# Nanobody mutations at the surface of a Chloroflexota HPt domain

A surface that mixes methionines and aromatic rings with polar and charged side chains poses a chemical problem: a binder must cover the nonpolar patches without burying polar groups that then lack a partner. The site studied here, on an HPt domain-containing protein from a Chloroflexota bacterium, was such a surface, spread over helices, strands and loops. The binder was a 120-residue nanobody (VHH). All structures were modelled, and every outcome came from a prediction about the interface, with no laboratory measurement behind it.

Target sequence, possibly one domain of the protein: MYVFNISIRVLDNYILRVGILQSMDDFDVEEWAEMQTKYVTHIISEIPKIKAALNSKDYEGLRIFGHNIKGSGGMYGFDDVTDVGFKMESLAKAEDFNSLEAVVGELETIINAKNCK

Starting nanobody: QVQLQESGGGLVQAGGSLRLSCAASGSDFRILRMDWDRQAPGKQRELVATIDADGSTDYADSVKGRFTISRDNAKNTVYLQMNSLKPEDTAVYYCNANVMDKENPGVNYWGQGTQVTVSS

Computed backbone of the complex, before any changes:
Amino acid sequence: MYVFNISIRVLDNYILRVGILQSMDDFDVEEWAEMQTKYVTHIISEIPKIKAALNSKDYEGLRIFGHNIKGSGGMYGFDDVTDVGFKMESLAKAEDFNSLEAVVGELETIINAKNCK
Amino acid sequence: QVQLQESGGGLVQAGGSLRLSCAASGSDFRILRMDWDRQAPGKQRELVATIDADGSTDYADSVKGRFTISRDNAKNTVYLQMNSLKPEDTAVYYCNANVMDKENPGVNYWGQGTQVTVSS
């Protein structure tokens, strides 16, 4: 019996983190996959802005973006995006340009890998 | 699409209290995480308080013990109770929502801001 397109452990984490999702419109497999795809597309569309923020040393913009993807990544099944968000937020507070450059590259790599269908 | 509207700002004397509200409206969304940020004149935006979907909260050190964030999921509204206000709390306060949105997953929404002014 299959109930989900994702692993039971990943779904249990979402249920624990965002219990309200079970009380709204129940997702089905196709709706969930579509939401994940749109999330990935959205993050890809933000990469140029993040690179521009890096080049202009807009550390507060990087902190805000990092904070936002830290909060959202795991909700869409992407714990690695959440981890990058945590790094980005912390490094932006420290104004560590070289480490931020590496983390932006890491984000681009992991998000592009998710864009494969 | 989600819209955020802050309210409850104003002028208050030091030691006073204010309660800010951030009401979210739209269709087919749920608030997963809500932040209150503030920006004082000539300063960068600062995270003040966070509340997650499970009700867990976190605060900036400068406001711990004085500010309380809470949410009413039935009303899609988040509150910031600000007590023992100081002149250095003077800022525009913004809400920022991380939502589960079928049409725009991952997009964060910002309100227009509400002014808080604390006079000495």
């Amino acid at each position: 019996m299959y109930v989900f397109n994702i692993s039971i452990r990943v779904l249990d984490n979402y249920i624990l983190r965002v219990g309200i999702l079970q009380s709204m419109d129940d997702f089905d497999v196709e709706e969930w996959a579509e939401m994940q795809t749109k999330y990935v597309t959205h993050i890809i569309s933000e990469i140029p802005k993040i690179k521009a923020a890096l080049n202009s040393k807009d550390y507060e913009g990087l902190r805000i973006f990092g904070h936002n993807i830290k909060g959202s990544g795991g909700m869409y099944g992407f714990d690695d995006v959440t981890d990058v968000g945590f790094k980005m937020e912390s490094l932006a507070k420290a104004e560590d340009f070289n480490s931020l450059e590496a983390v932006v590259g890491e984000l681009e790599t992991i998000i592009n890998a998710k864009n494969c269908k | 699409q989600v819209q955020l509207q802050e309210s409850g700002g104003g002028l208050v004397q030091a030691g006073g209290s204010l309660r800010l509200s951030c009401a979210a409206s739209g269709s087919d969304f749920r608030i997963l995480r809500m932040d209150w940020d503030r920006q004082a004149p000539g300063k960068q935006r600062e995270l003040v308080a966070t509340i997650d979907a499970d009700g867990s909260t976190d605060y900036a050190d400068s406001v711990k013990g004085r500010f309380t964030i809470s949410r009413d999921n039935a009303k899609n509204t988040v509150y910031l109770q600000m007590n023992s206000l100081k002149p250095e709390d003077t800022a525009v306060y913004y809400c920022n929502a991380n939502v589960m949105d079928k049409e725009n997953p991952g997009v964060n929404y910002w309100g227009q801001g509400t002014q808080v002014t604390v006079s000495s």

Residues are numbered sequentially along each chain, not by an antibody scheme. Each trial mutated the current lead, initially the starting nanobody, and was compared with it.

## Trial 1: A53S and N98D

The binder's Ala53, in CDR2, had no stable target contact, while Asn98, in CDR3, hydrogen-bonded to the backbone of target Asn68. The double mutant ranked about level with the current lead and was not kept. Ser53 found no lasting partner, Asp98 only grazed Asn68, and in a shifted pose binder Met100 left target Met35. The hydrogen bond from position 98 therefore appeared dispensable.

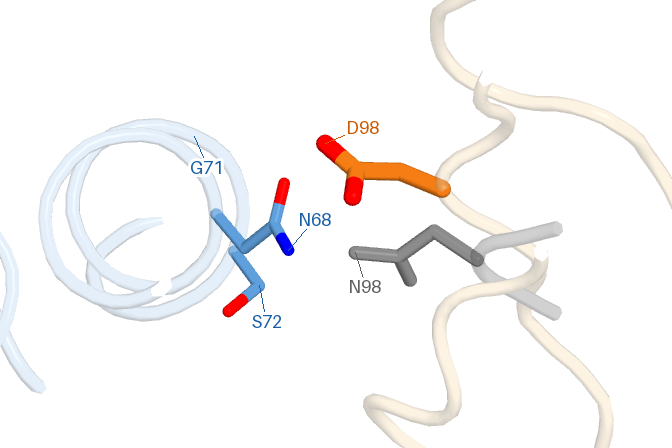
N98D beside target Asn68, Gly71 and Ser72, with the old side chain gray, the new one orange and target residues blue. Only one of the repeated predictions is pictured each time, with dashes for its possible hydrogen bonds; the text counts only contacts that most of the models share.

## Trial 2: R30D

Arg30, in CDR1, hydrogen-bonded to the backbone of target Ile20 and to Ser23, against which it also lay. With aspartate there, the nanobody was predicted to bind far more weakly, and the mutation was discarded. The complex could not be modelled reliably. A short carboxylate probably could not replace arginine's reach or its ability to donate hydrogen bonds.

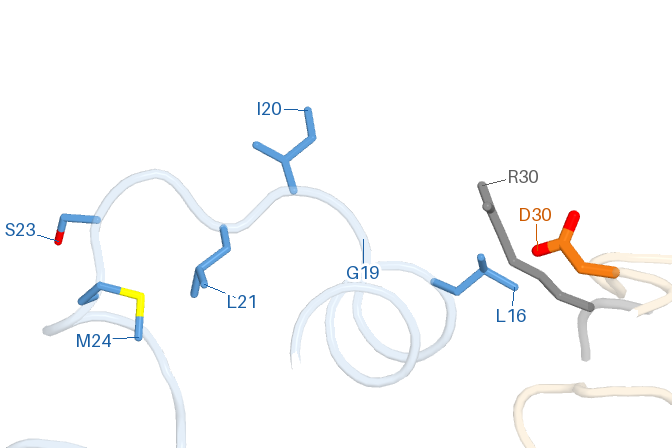
R30D with target Ile20, Leu21, Ser23 and Met24.

## Trial 3: N96T and N98Y

Both CDR3 asparagines hydrogen-bonded to target Asn68, with Asn98 engaging its backbone. The mutant ranked lower and was set aside. Its placement on the target was uncertain. Either the shorter reach of threonine or the bulk of tyrosine could have been responsible.

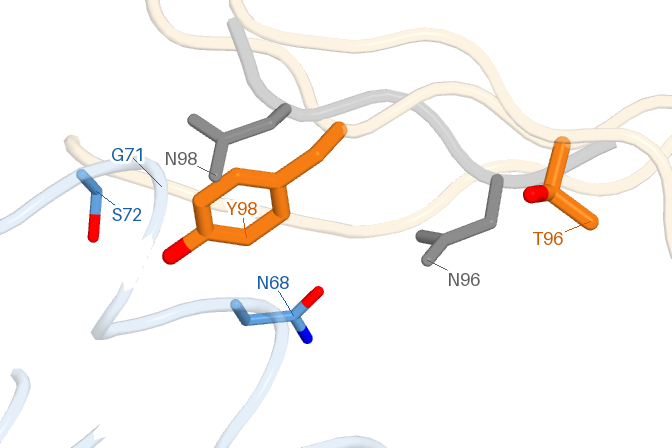
N96T and N98Y near target Asn68, Gly71 and Ser72.

## Trial 4: R30S, R33G and K102D

In CDR1, Arg30 engaged target Ile20 and Ser23, and Arg33 lay near the like charge of target Lys70. Lys102, in CDR3, rested on target Met35. The triple mutant was a much poorer predicted binder and was dropped. No dependable binding geometry emerged. Any relief of repulsion near Lys70 was apparently outweighed, although the cost of removing three long, positive side chains could not be divided among them.

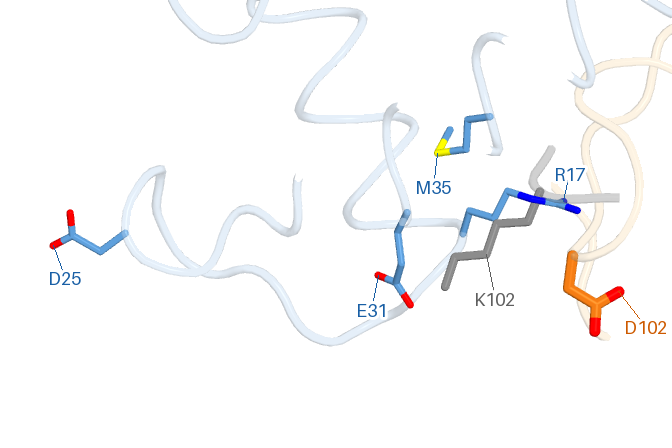
K102D with target Arg17, Asp25, Glu31 and Met35.

## Trial 5: D35N

The binder's Asp35, in CDR1, lay against target His67 and hydrogen-bonded to it. The asparagine variant was predicted to bind more weakly, so the current lead stood. The model could not settle on a placement. Because the two side chains are nearly the same size, the result suggested that the carboxylate's charge, or its strength as a hydrogen-bond acceptor, mattered beside the histidine.

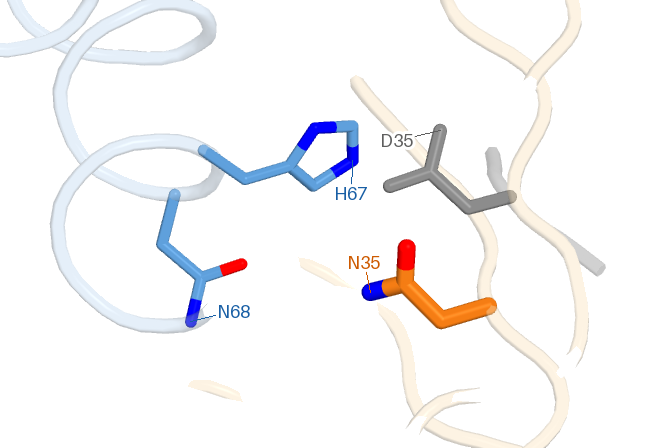
D35N next to target His67 and Asn68.

## Trial 6: N98L

This trial changed only Asn98, the CDR3 residue bonded to the backbone of target Asn68. The mutant ranked higher and became the current lead. Leu98 nestled against target Asn68, Gly71 and Ser72. Glycine and serine leave a shallow patch on a helix, which a medium-sized aliphatic side chain probably covered at a lower desolvation cost than an amide.

The pose also shifted. Binder Leu32 reached target Ser72, Arg33 hydrogen-bonded to His67, and Pro105 moved from Met35 toward His42. The salt bridge from binder Asp37 to target Arg63 was lost, as was the backbone bond from Gly106 to His42.

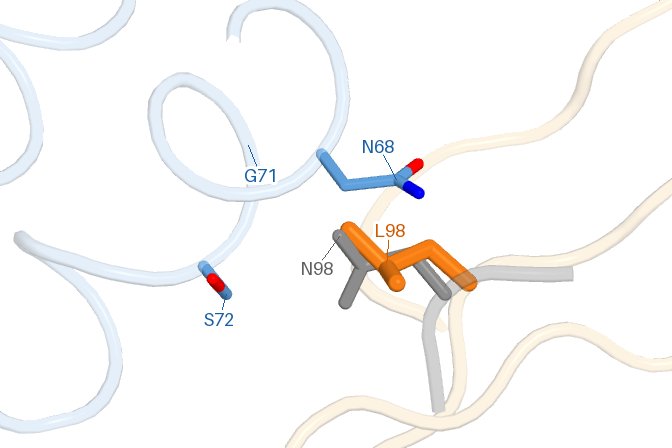
N98L with target Asn68, Gly71 and Ser72.

## Trial 7: R33Q and M100W

In the current lead, CDR1 Arg33 lay on target His67 and hydrogen-bonded to it and to Asn68. Met100, in CDR3, sat among target Met35, Met75 and Tyr76. Predicted binding was far weaker after the two mutations, and neither was retained. The resulting complex was too uncertain to interpret. Glutamine may have failed to sustain arginine's bonds, or tryptophan may have crowded a space suited to a flexible chain.

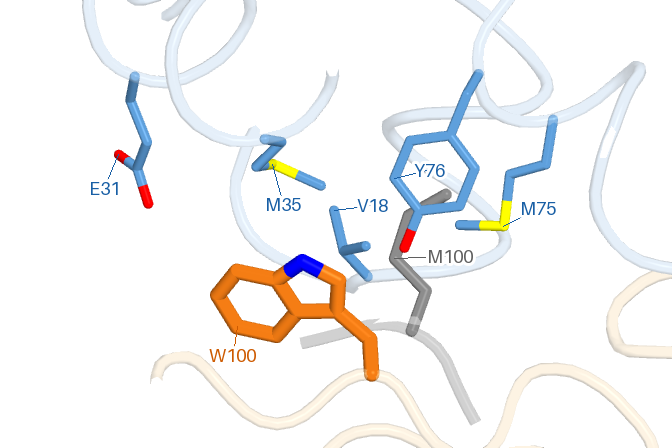
M100W with target Met35, Met75 and Tyr76.

## Trial 8: T50S and N104L

Thr50, in CDR2, leaned on target His67, whereas Asn104, in CDR3, only brushed Tyr76. The pair gave a poorer predicted binder and was rejected. Ser50 hardly reached His67, Leu104 had no consistent contact, and a pose shift took binder Pro105 off target His42. Threonine's methyl group may have supported the histidine contact, but its effect was not isolated.

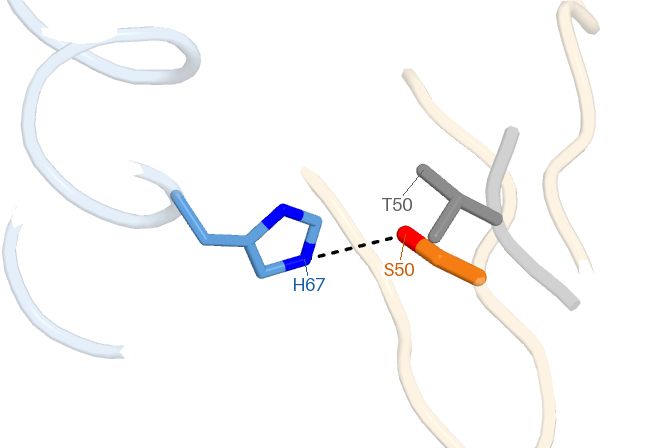
T50S beside target His67.

## Trial 9: M100L and N108T

Within CDR3, Met100 touched target Met35, Met75 and Tyr76, and Asn108 hydrogen-bonded to Asn68. The ranking was essentially unchanged, and the current lead stayed. Leu100 kept Met35 and Tyr76, while Thr108 touched Asn68 without a hydrogen bond. As the pose moved, the binder regained the Asp37 salt bridge to target Arg63 and the Lys102 contact with Met35. It lost those of Leu32 with Ser72, Leu98 with Asn68, and the Lys102 backbone with Lys38. Gains and losses may have cancelled.

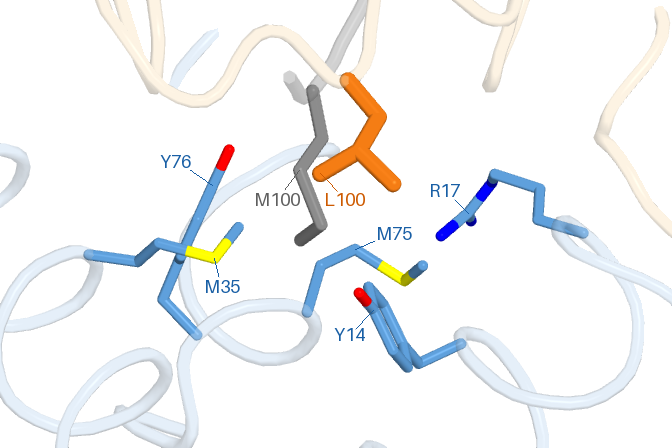
M100L with target Met35, Met75 and Tyr76.

## Trial 10: R30G, L32F and L98W

In CDR1, Arg30 now lay along target Leu16, Ile20, Met24 and Phe27, and Leu32 covered Ser72 and Met75. Leu98, in CDR3, contacted Asn68, Gly71 and Ser72. This combination ranked far lower and went no further. It yielded no trustworthy arrangement of the chains. Deleting the arginine side chain and forcing two aromatic rings against the helix were both plausible causes.

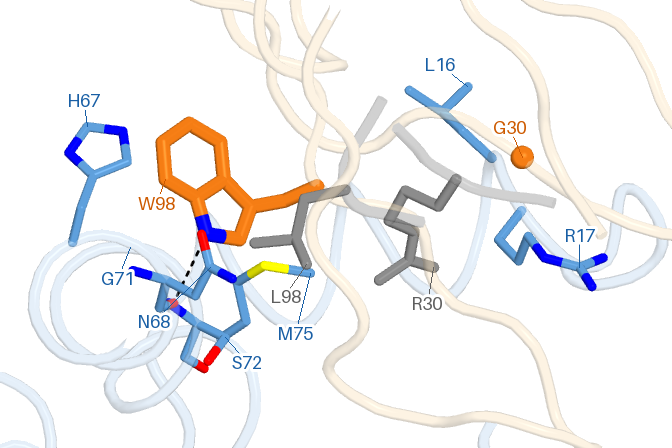
R30G and L98W with target Leu16, Arg17, Asn68, Gly71 and Ser72.

## Trial 11: D54P and G106M

Asp54, in CDR2, had no persistent target contact, and Gly106, in CDR3, made a backbone hydrogen bond to target Tyr76. The mutant was predicted to bind much more tightly and took over as the current lead. Met106 spread across target Tyr39, His42, Asn68 and Ser72, and the backbone of binder Pro105 now bonded to Tyr76. Binder Leu98 gave up Ser72, and Met100 gave up Met75.

A flexible, nonpolar chain filling space that glycine had left empty was the likeliest explanation. Pro54 remained without a steady contact, but it could have contributed by stiffening CDR2, and the two were never separated.

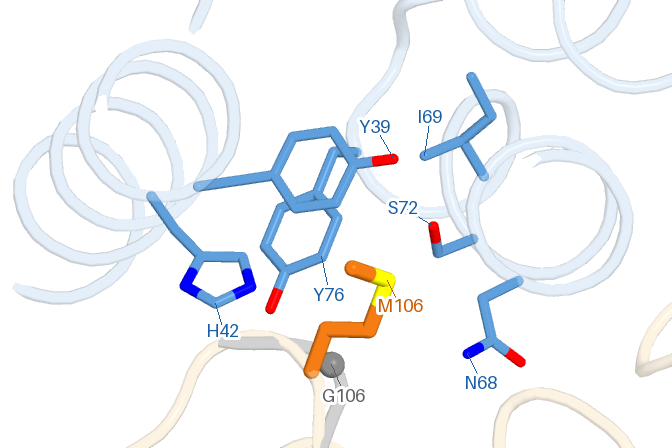
G106M among target Tyr39, His42, Asn68, Ser72 and Tyr76.

## Trial 12: F29M, K102V and P105I

Phe29, in CDR1, lay on target Gln22 and Ser23 and paired with the Ser23 backbone. In CDR3, Lys102 touched Phe27 and bonded through its backbone to Lys38. Pro105 rested on Lys38, Tyr39 and His42, with its backbone bond to Tyr76. The triple mutant was a far poorer predicted binder and was not pursued. Its position on the target remained unresolved. All three original residues made backbone hydrogen bonds, so altered loop geometry may have been involved.

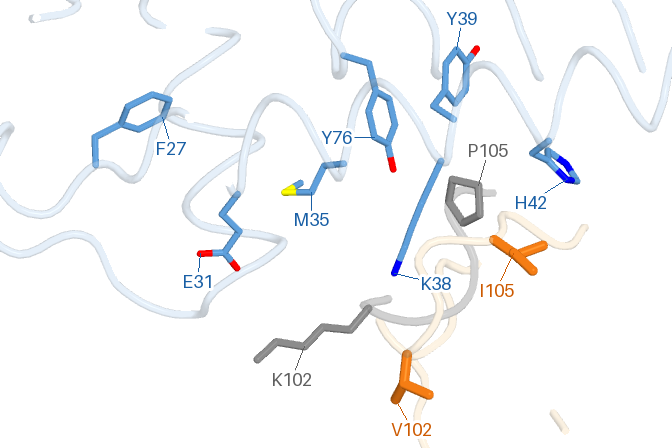
K102V and P105I with target Phe27, Lys38, Tyr39, His42 and Tyr76.

## Trial 13: R33P

The binder's Arg33, in CDR1, lay on target His67 and hydrogen-bonded to both His67 and Asn68. Proline at this position ranked far below the current lead and was discarded. Pro33 touched only Gly71, and binder Gly26, Asp28 and Phe29 all lost their backbone bonds to target Ser23. Besides removing arginine's hydrogen bonds, the ring probably distorted CDR1 and loosened its pairing with the target strand.

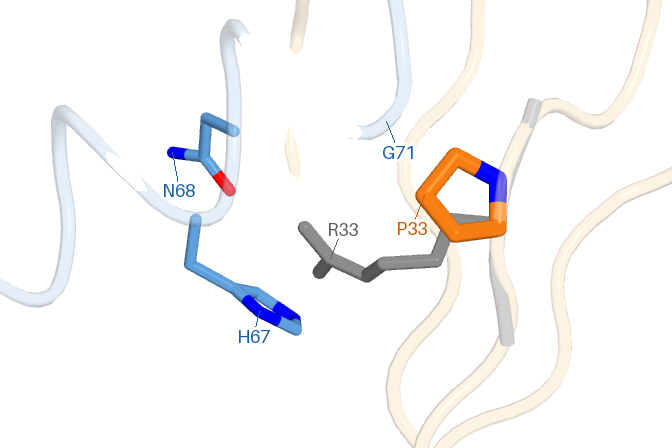
R33P near target His67, Asn68 and Gly71.

## Trial 14: N108R

Asn108, in CDR3, hydrogen-bonded to target Asn68. The arginine variant was predicted to bind much more weakly and was not adopted. Arg108 still bonded to Asn68, but binder Arg33 lost its own bond there, and framework Asn73 left target Leu21. Meanwhile, Arg33 reached Gly71, and binder Ile31 gained side-chain and backbone contacts with Ile20. The two arginines may have competed for Asn68, though these contacts did not readily explain so large a drop.

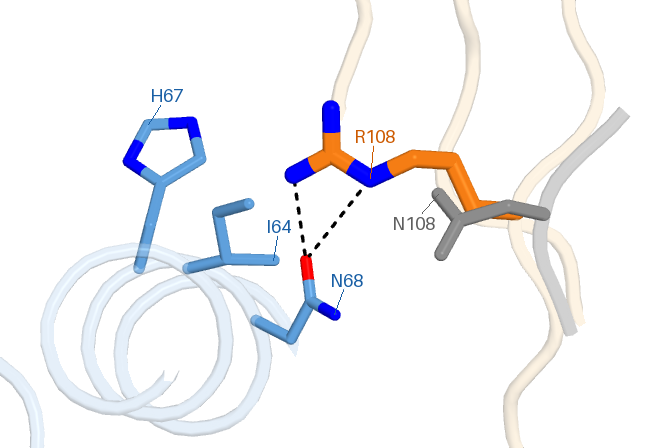
N108R with target Ile64, His67 and Asn68.

## Trial 15: D101T, K102R and N104H

In CDR3, Asp101 skimmed target Met24 and Met35, and Asn104 skimmed Met35. Lys102 touched Phe27 and made its backbone bond to Lys38. The mutant was a better predicted binder and became the current lead. Arg102 kept both contacts, adding a salt bridge to target Glu31 and a hydrogen bond to the Asp25 backbone. Thr101 and His104 made only glancing contact with Met35. The guanidinium group, able to serve several acceptors, probably suited this acidic region, although removing the negative charge of Asp101 could also have helped.

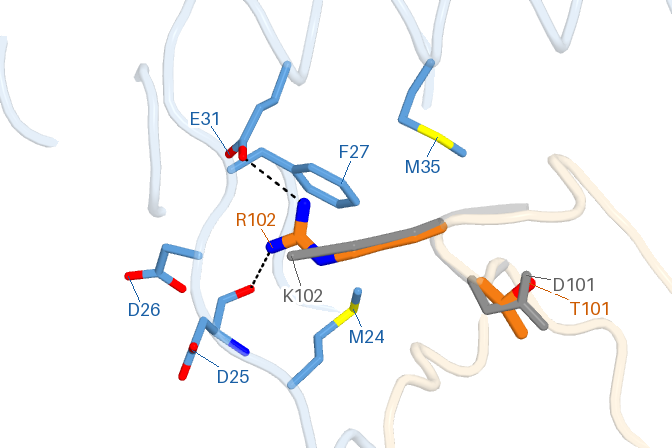
D101T and K102R with target Asp25, Phe27, Glu31 and Met35.

## Trial 16: D58A and L98Y

Asp58, in CDR2, made no regular contact with the target, and Leu98, in CDR3, rested on Asn68. The mutant ranked far lower, leaving the current lead in place. The nanobody adopted a different pose, with Tyr98 on target Met75 and Ala58 still without a partner. The ring was probably too large for leucine's niche, consistent with the earlier aromatic variants at position 98, though each of these had accompanying mutations.

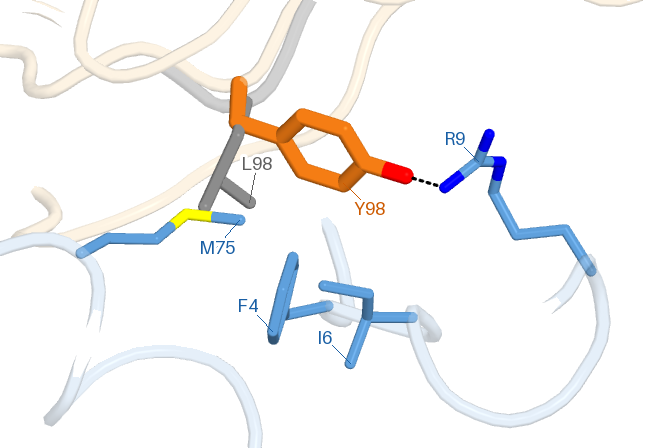
L98Y with target Phe4, Ile6, Arg9 and Met75, the old binder laid onto the new pose.

## The final design and the preferences of the site

The best design came from trial 15 and carried D54P, N98L, D101T, K102R, N104H and G106M. It ranked far above the starting nanobody, and its interface was predicted with confidence.

Final nanobody: QVQLQESGGGLVQAGGSLRLSCAASGSDFRILRMDWDRQAPGKQRELVATIDAPGSTDYADSVKGRFTISRDNAKNTVYLQMNSLKPEDTAVYYCNALVMTREHPMVNYWGQGTQVTVSS

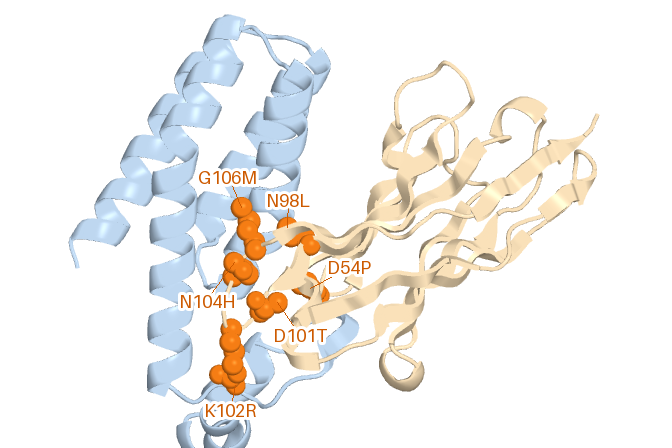
The whole final complex, with the target pale blue, the binder pale orange and side chains that differ from the start as orange spheres.

The predictions favored a CDR1 that paired through the backbones of Asp28, Phe29 and Ile31 with target Ser23, Ile20 and Leu21, and that kept the long side chain of Arg30 along the neighbouring residues. Around target His67 and Asn68, they favored arginine at binder position 33, a carboxylate at 35 and a small polar residue at 108. Less certainly, they favored threonine at 50.

In CDR3, the favored side chains were largely nonpolar and of moderate size: leucine at 98 against target Asn68, methionine or possibly leucine at 100 against Met35 and Tyr76, and Pro105 and Met106 against Tyr39 and His42. Arginine at 102 appeared to suit the acidic region around target Asp25 and Glu31. The support for Met106 and Arg102 came from combined mutations.

The predictions disfavored aspartate at 30, proline at 33, asparagine at 35 and arginine at 108, each tested alone. Aromatic rings at 32, 98 and 100 were tried only in combinations, but every design carrying one ranked lower.